The target is a DUF302 domain-containing protein from an unclassified Limnobacter, and the sequence used may be one domain of it. The site is mostly loops, with some strand and helix, and mixes hydrophobic and charged side chains. The binder is a nanobody, numbered sequentially along its chain. All structures and effects on binding are computed, not measured.

Target: MNASYIDEMVSKSLAGERSVYVGHVPDPECYVQSIRQSFLNKRIEPALRTVIIEPHIVRLVDLPTGTHMVYFVTEDDPLSVFYDPSSESFGAAWGPDEITGQYVDLGFRSDDVLAMAAA

Starting nanobody: EVQLVESGGGLVQAGESLRLSCAASGSISSIYIMGWYRQPPGKQREGVAAISSEGHTIYAESVKGRFAISKANAKNTVYLQMNSLRPEDTAVYYCKVYTRRGPYWGQGTQVTVSS

Predicted complex (target, then binder):
Amino acid sequence: MNASYIDEMVSKSLAGERSVYVGHVPDPECYVQSIRQSFLNKRIEPALRTVIIEPHIVRLVDLPTGTHMVYFVTEDDPLSVFYDPSSESFGAAWGPDEITGQYVDLGFRSDDVLAMAAA
Amino acid sequence: EVQLVESGGGLVQAGESLRLSCAASGSISSIYIMGWYRQPPGKQREGVAAISSEGHTIYAESVKGRFAISKANAKNTVYLQMNSLRPEDTAVYYCKVYTRRGPYWGQGTQVTVSS
């Protein structure tokens, strides 16, 4: 897996069908275009980073707090978009934490990169 | 310490709507993400929607166009408007917040959608 492959996946997703939620906005096309422009302004060369998976009190008590590596395709505070090779899809991470510098995987995935970038 | 109280769950027919609420209390000054996660029967917990303190929203592909997350300007309350509900939306819905001290989960509220 290399940066040019991931960059190709981003470009293919940008050219594909949208699944961004538009709600009751007056002009859905304008709204989606604003999300696209915001994403493009924040787009970076793919960067391998560690994100944290946190346990939750109901389901994952028997799974330890874990980490995994993903390729960030935007870098922003507080939300960044990444490509996850294990699911072959895009996700979102919150961070960096003001104290630890860590990023948290929010657990969302989509083939539409813009669905991870905005709402 | 943060405490979360979900409400608004229940039993509805397919095609109907529900609105979930989650009120946060306690040491809430550093909440930066609020969101909804759900656990369908016999399945792993999955993300539904999240909203940042600045209003950025993220949705799972399966709920796009049907669900809307929002937060109150009175702060520390997040809502999930669930429209066009389907039997596969049946799950325990959990509120989650992210703070500098880590995540906090609510107790969950059952949503059951019958066909």

In the starting model, binder CDR1 lies against target L79 and W94, CDR2 against Y21, F108, M116 and A119, and CDR3 against E54, E98 and L106. Each mutant is compared with the parent sequence, the best design up to that point.

Swapping I to R at position 58, in CDR2, reduces predicted binding. The isoleucine packs against target F108 and M116, whereas the mutant cannot be placed reliably. A charged side chain probably suits this nonpolar patch poorly.

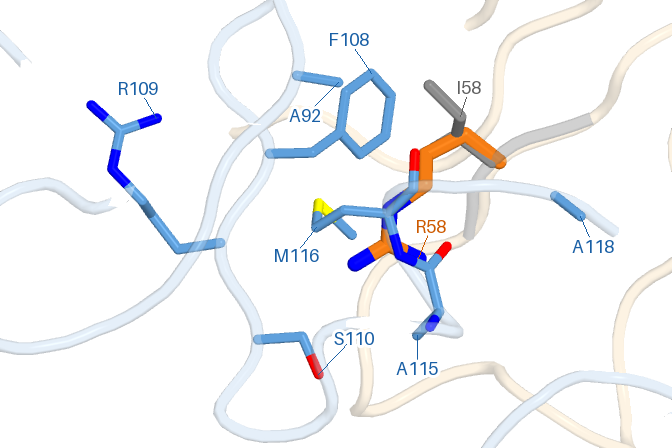
I to R at position 58, overlaid on the parent's pose near target F108 and M116, with the old side chain gray, the new one orange and target residues blue. Dashes in these pictures mark polar contacts in a single prediction; a bond that most other predictions lack is treated as absent in the text.

Combining Y to M at position 32, Y to L at position 98 and P to K at position 103 is predicted to impair binding. The original residues touch target W94, L106 and E54, respectively. The mutant's pose is uncertain, and no single swap can be blamed.

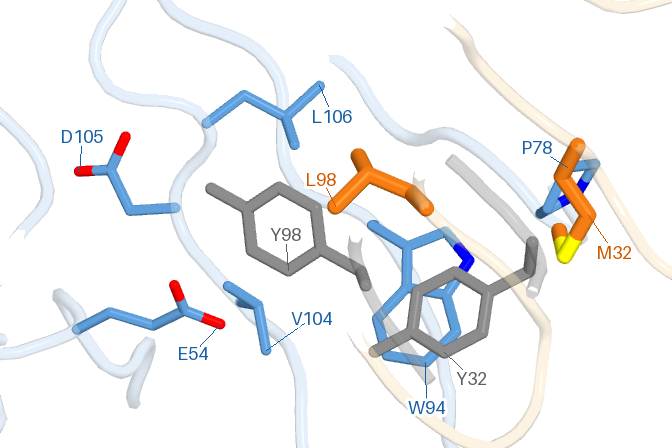
Y to M at position 32 and Y to L at position 98, with target W94 and L106.

With H to G at position 56, in CDR2, predicted affinity increases. The histidine has no consistent contact, and the glycine only grazes target Y31, A118 and A119. Binder S52 now meets A119 and binder E61 hydrogen-bonds to S19, although contacts with target H56 and I57 are lost. Removing the side chain may let the loop settle closer. This mutant becomes the parent sequence.

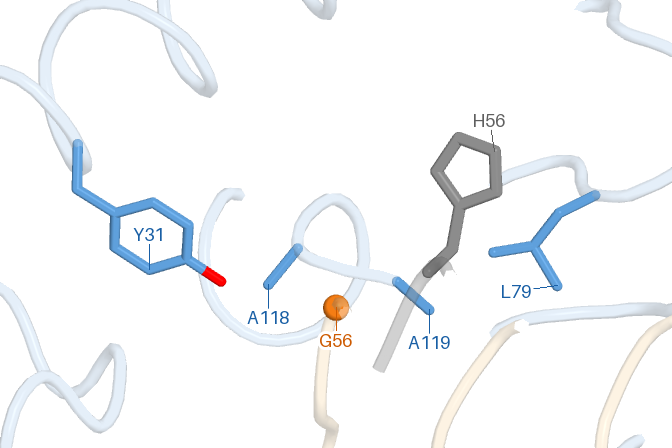
H to G at position 56, with target Y31, A118 and A119.

P to L at position 103, in CDR3, is predicted to stabilize the complex and is carried forward. The proline merely brushes target P55, while the leucine reaches W94 and V104. Covering this hydrophobic surface plausibly outweighs binder Y98 losing contact with V104.

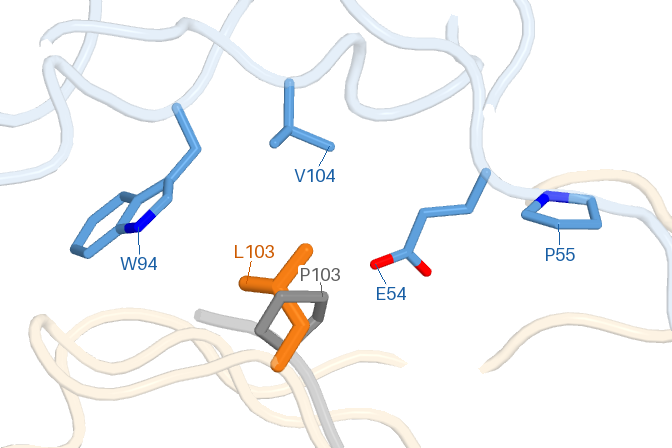
P to L at position 103, with target P55, W94 and V104.

Y to K at position 32, in CDR1, leaves predicted binding essentially unchanged. Lysine keeps the tyrosine's contact with target P78 but not W94, and binder Y37 leaves F108. The aromatic ring appears dispensable, but the parent sequence is retained.

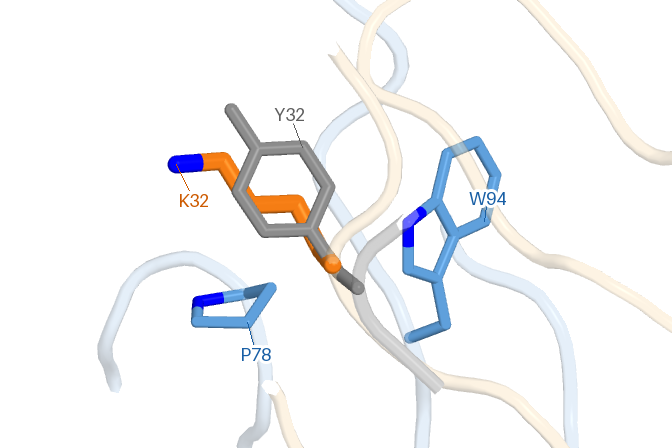
Y to K at position 32, with target P78 and W94.

Predicted affinity decreases sharply with S to N at position 52, in CDR2. The serine lightly touches target A119, whereas asparagine packs against it and hydrogen-bonds to its backbone. Binder Y32 gains a hydrogen bond to W94, while binder K64 loses Y21. These contacts do not explain so large a drop.

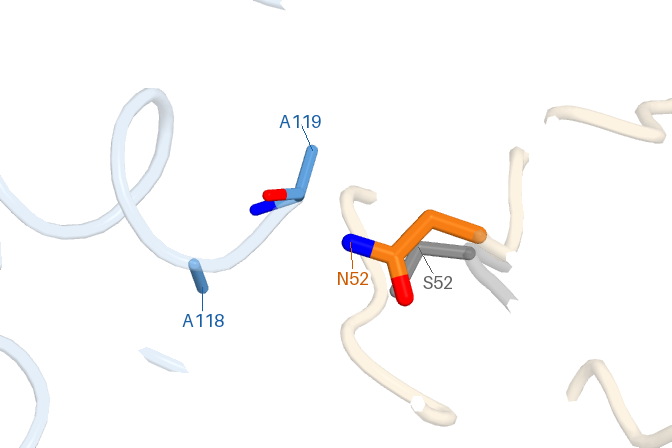
S to N at position 52, with target A118 and A119.

I to K at position 58 is predicted to destabilize the complex strongly. Lysine still lies against target F108 and M116 and trades packing on A119 for a backbone hydrogen bond with A118. However, the pose shifts, and contacts with target S19, Y21 and E98 are lost. As with arginine, a long, charged side chain seems a poor match.

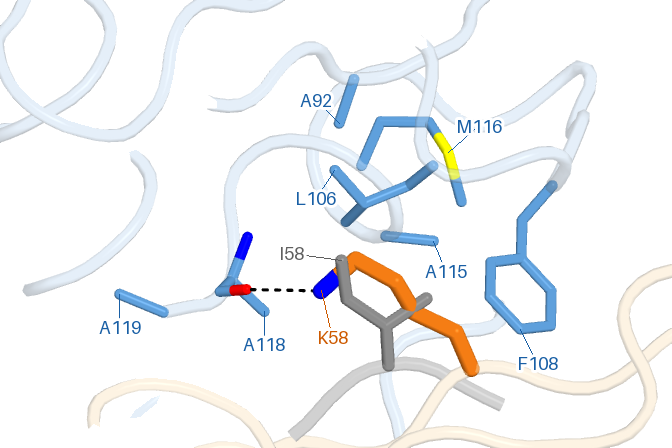
I to K at position 58, with target F108, M116, A118 and A119.

Predicted binding is improved by S to N at position 53, in CDR2, giving a new parent sequence. Neither residue consistently touches the target, so contacts offer no explanation.

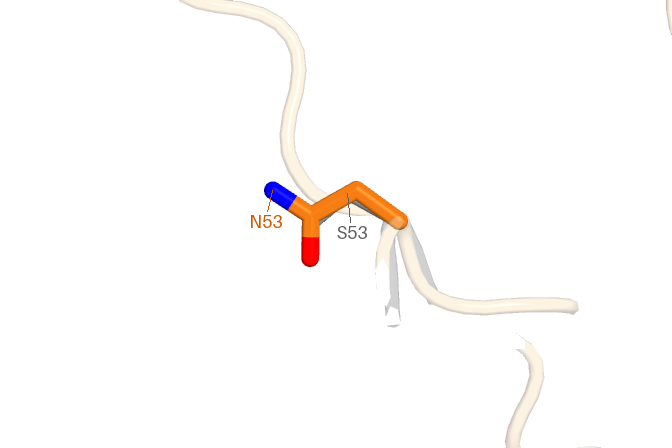
S to N at position 53, with no target residue near enough to be drawn.

Together, Y to I at position 32, Y to R at position 98 and L to A at position 103 greatly reduce predicted binding. Binder I32 keeps target W94 but loses P78, R98 gives up L106 while forming a salt bridge with E54, and A103 no longer covers P55 and V104. Binder K64 gains a salt bridge with D112, and R100 loses one with D77. Lost hydrophobic packing is a likely cost, though the swaps cannot be separated.

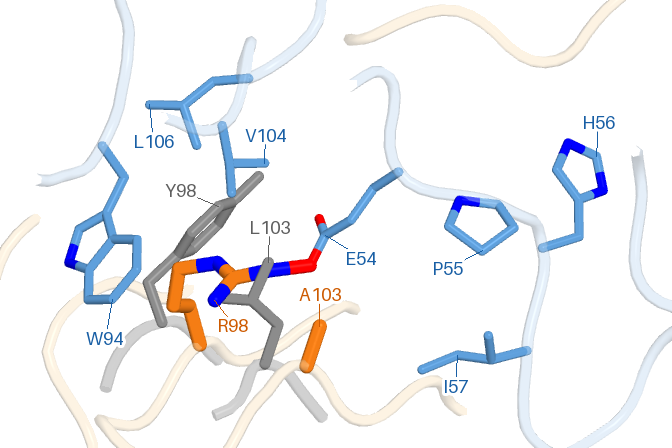
L to A at position 103 and Y to R at position 98, with target E54, W94, V104 and L106.

S to N at position 52, now in the parent sequence carrying N53, is again predicted to impair binding. Asparagine once more replaces a light touch on target A119 with packing and a backbone hydrogen bond, and binder W105 gains V58. The added contacts may come with crowding of the loop.

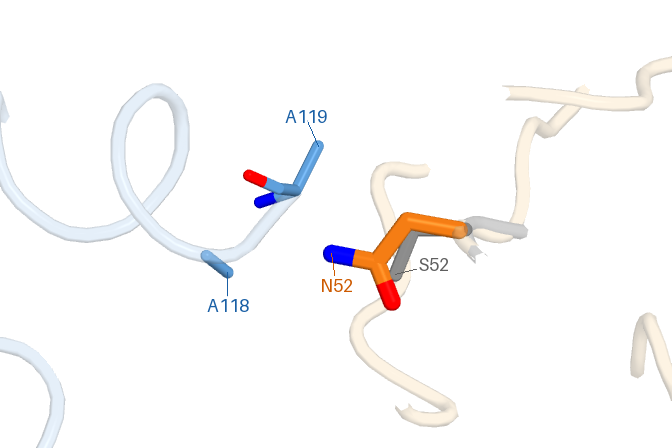
S to N at position 52, with target A118 and A119.

With I to V at position 58, predicted affinity decreases steeply. Isoleucine spans target F108, M116 and A119, but the valine mutant has no dependable pose. Valine is nonpolar and just one carbon smaller, so charge alone cannot account for this position's sensitivity; close fit probably matters too.

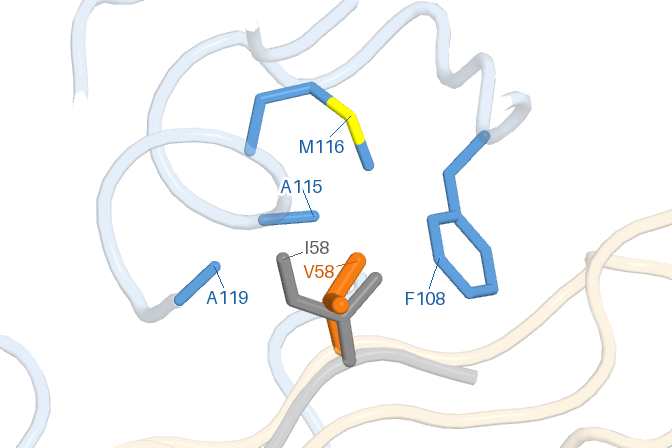
I to V at position 58, with target F108, M116 and A119.

R to H at position 101, in CDR3, is predicted to destabilize the complex. The arginine skims target R59, the histidine makes no lasting contact, and binder K64 loses its hydrogen bond to the S19 backbone. The local contacts are too slight to explain the result.

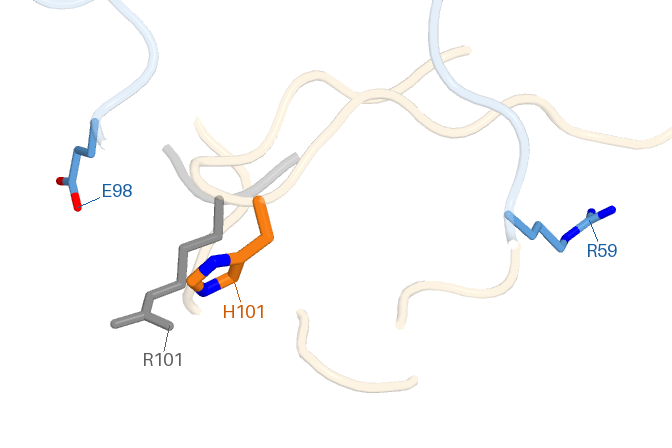
R to H at position 101, with target R59 and E98.

Combining Y to D at position 59, Y to R at position 98 and L to F at position 103 severely reduces predicted binding. The original residues pack on target Y21, on W94 and L106, and on P55 and V104, respectively, and the mutant cannot be positioned with confidence. Putting charges against these largely nonpolar surfaces may be costly, but no swap is isolated.

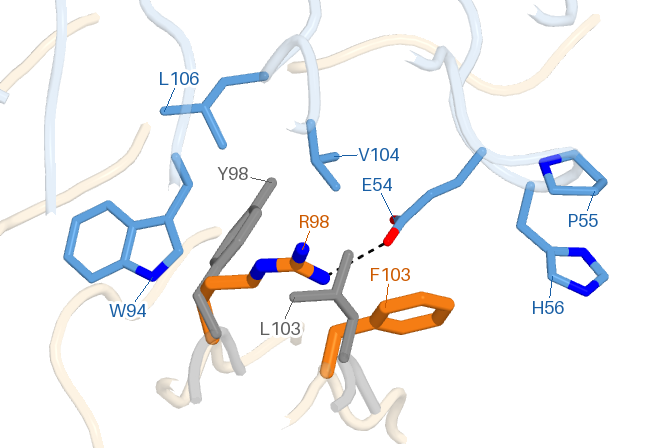
L to F at position 103 and Y to R at position 98, with target P55, W94, V104 and L106.

G to I at position 56 is predicted to impair binding heavily. Isoleucine packs on target A118 and A119, which glycine only grazes. Since glycine also outperforms histidine, the loop probably needs the clearance or backbone freedom it provides.

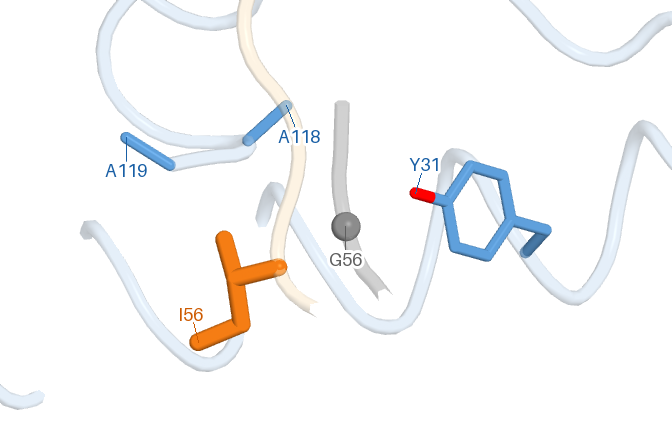
G to I at position 56, with target Y31, A118 and A119.

With I to L at position 33, T to S at position 99 and R to K at position 101, predicted affinity increases, and all three are carried forward. Binder L33 keeps target L79 and exchanges W94 for L106, while binder Y32 gains L79. S99 stays at the edge of W94, K101 loses the faint contact with R59, and binder R100 stops packing on E98. Better CDR1 packing is plausible, but the gain belongs to the set.

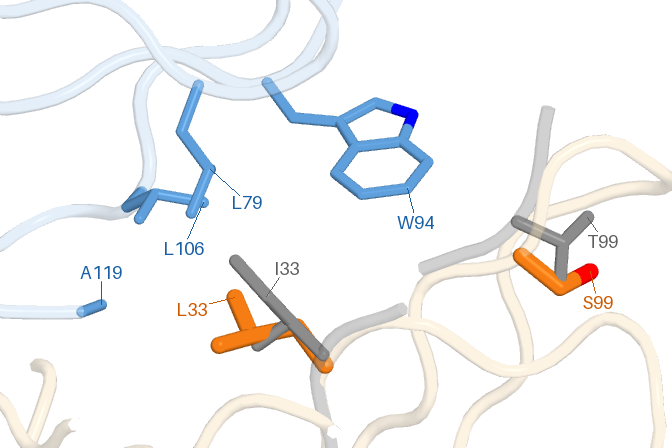
I to L at position 33 and T to S at position 99, with target L79, W94 and L106.

Predicted binding is about unchanged when Y to K at position 32 is made in this parent sequence. Lysine retains target P78 and W94 but loses L79, again suggesting that the ring is not essential. The tyrosine stays.

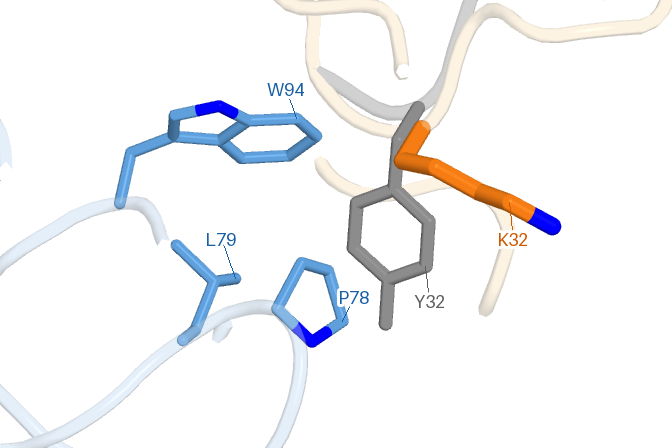
Y to K at position 32, with target P78, L79 and W94.

The best design carries L33, N53, G56, S99, K101 and L103. Its predicted binding is greatly improved over the start, and its interface is modelled with confidence.

Final nanobody: EVQLVESGGGLVQAGESLRLSCAASGSISSIYLMGWYRQPPGKQREGVAAISNEGGTIYAESVKGRFAISKANAKNTVYLQMNSLRPEDTAVYYCKVYSRKGLYWGQGTQVTVSS

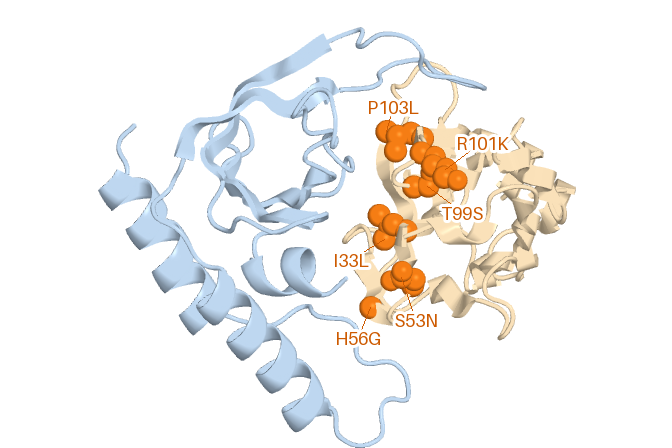
The final complex, with the target pale blue, the binder pale orange and side chains that differ from the start as orange spheres.

The predictions favor closely fitted hydrophobic side chains on this target: binder I58 against F108, M116 and A119, and binder L103 against W94 and V104. Binder L33 on L79 and L106, Y98 on W94 and L106, and Y59 on Y21 extend this packing, though none was varied alone. Polar contacts in the final model, also untested individually, join binder K96 to E54, R100 to D77 and E98, E61 and K64 to S19, and Y37 to the L106 backbone.

Near the end of the target chain, the predictions favor small binder residues, serine at 52 and glycine at 56. Asparagine is preferred at 53 for unclear reasons, and position 32 accepts tyrosine or lysine. They disfavor charged or smaller residues at 58, bulk at 56, asparagine at 52, histidine at 101 and the tested combinations that replace Y98. An extra hydrogen bond or salt bridge does not by itself improve predicted binding.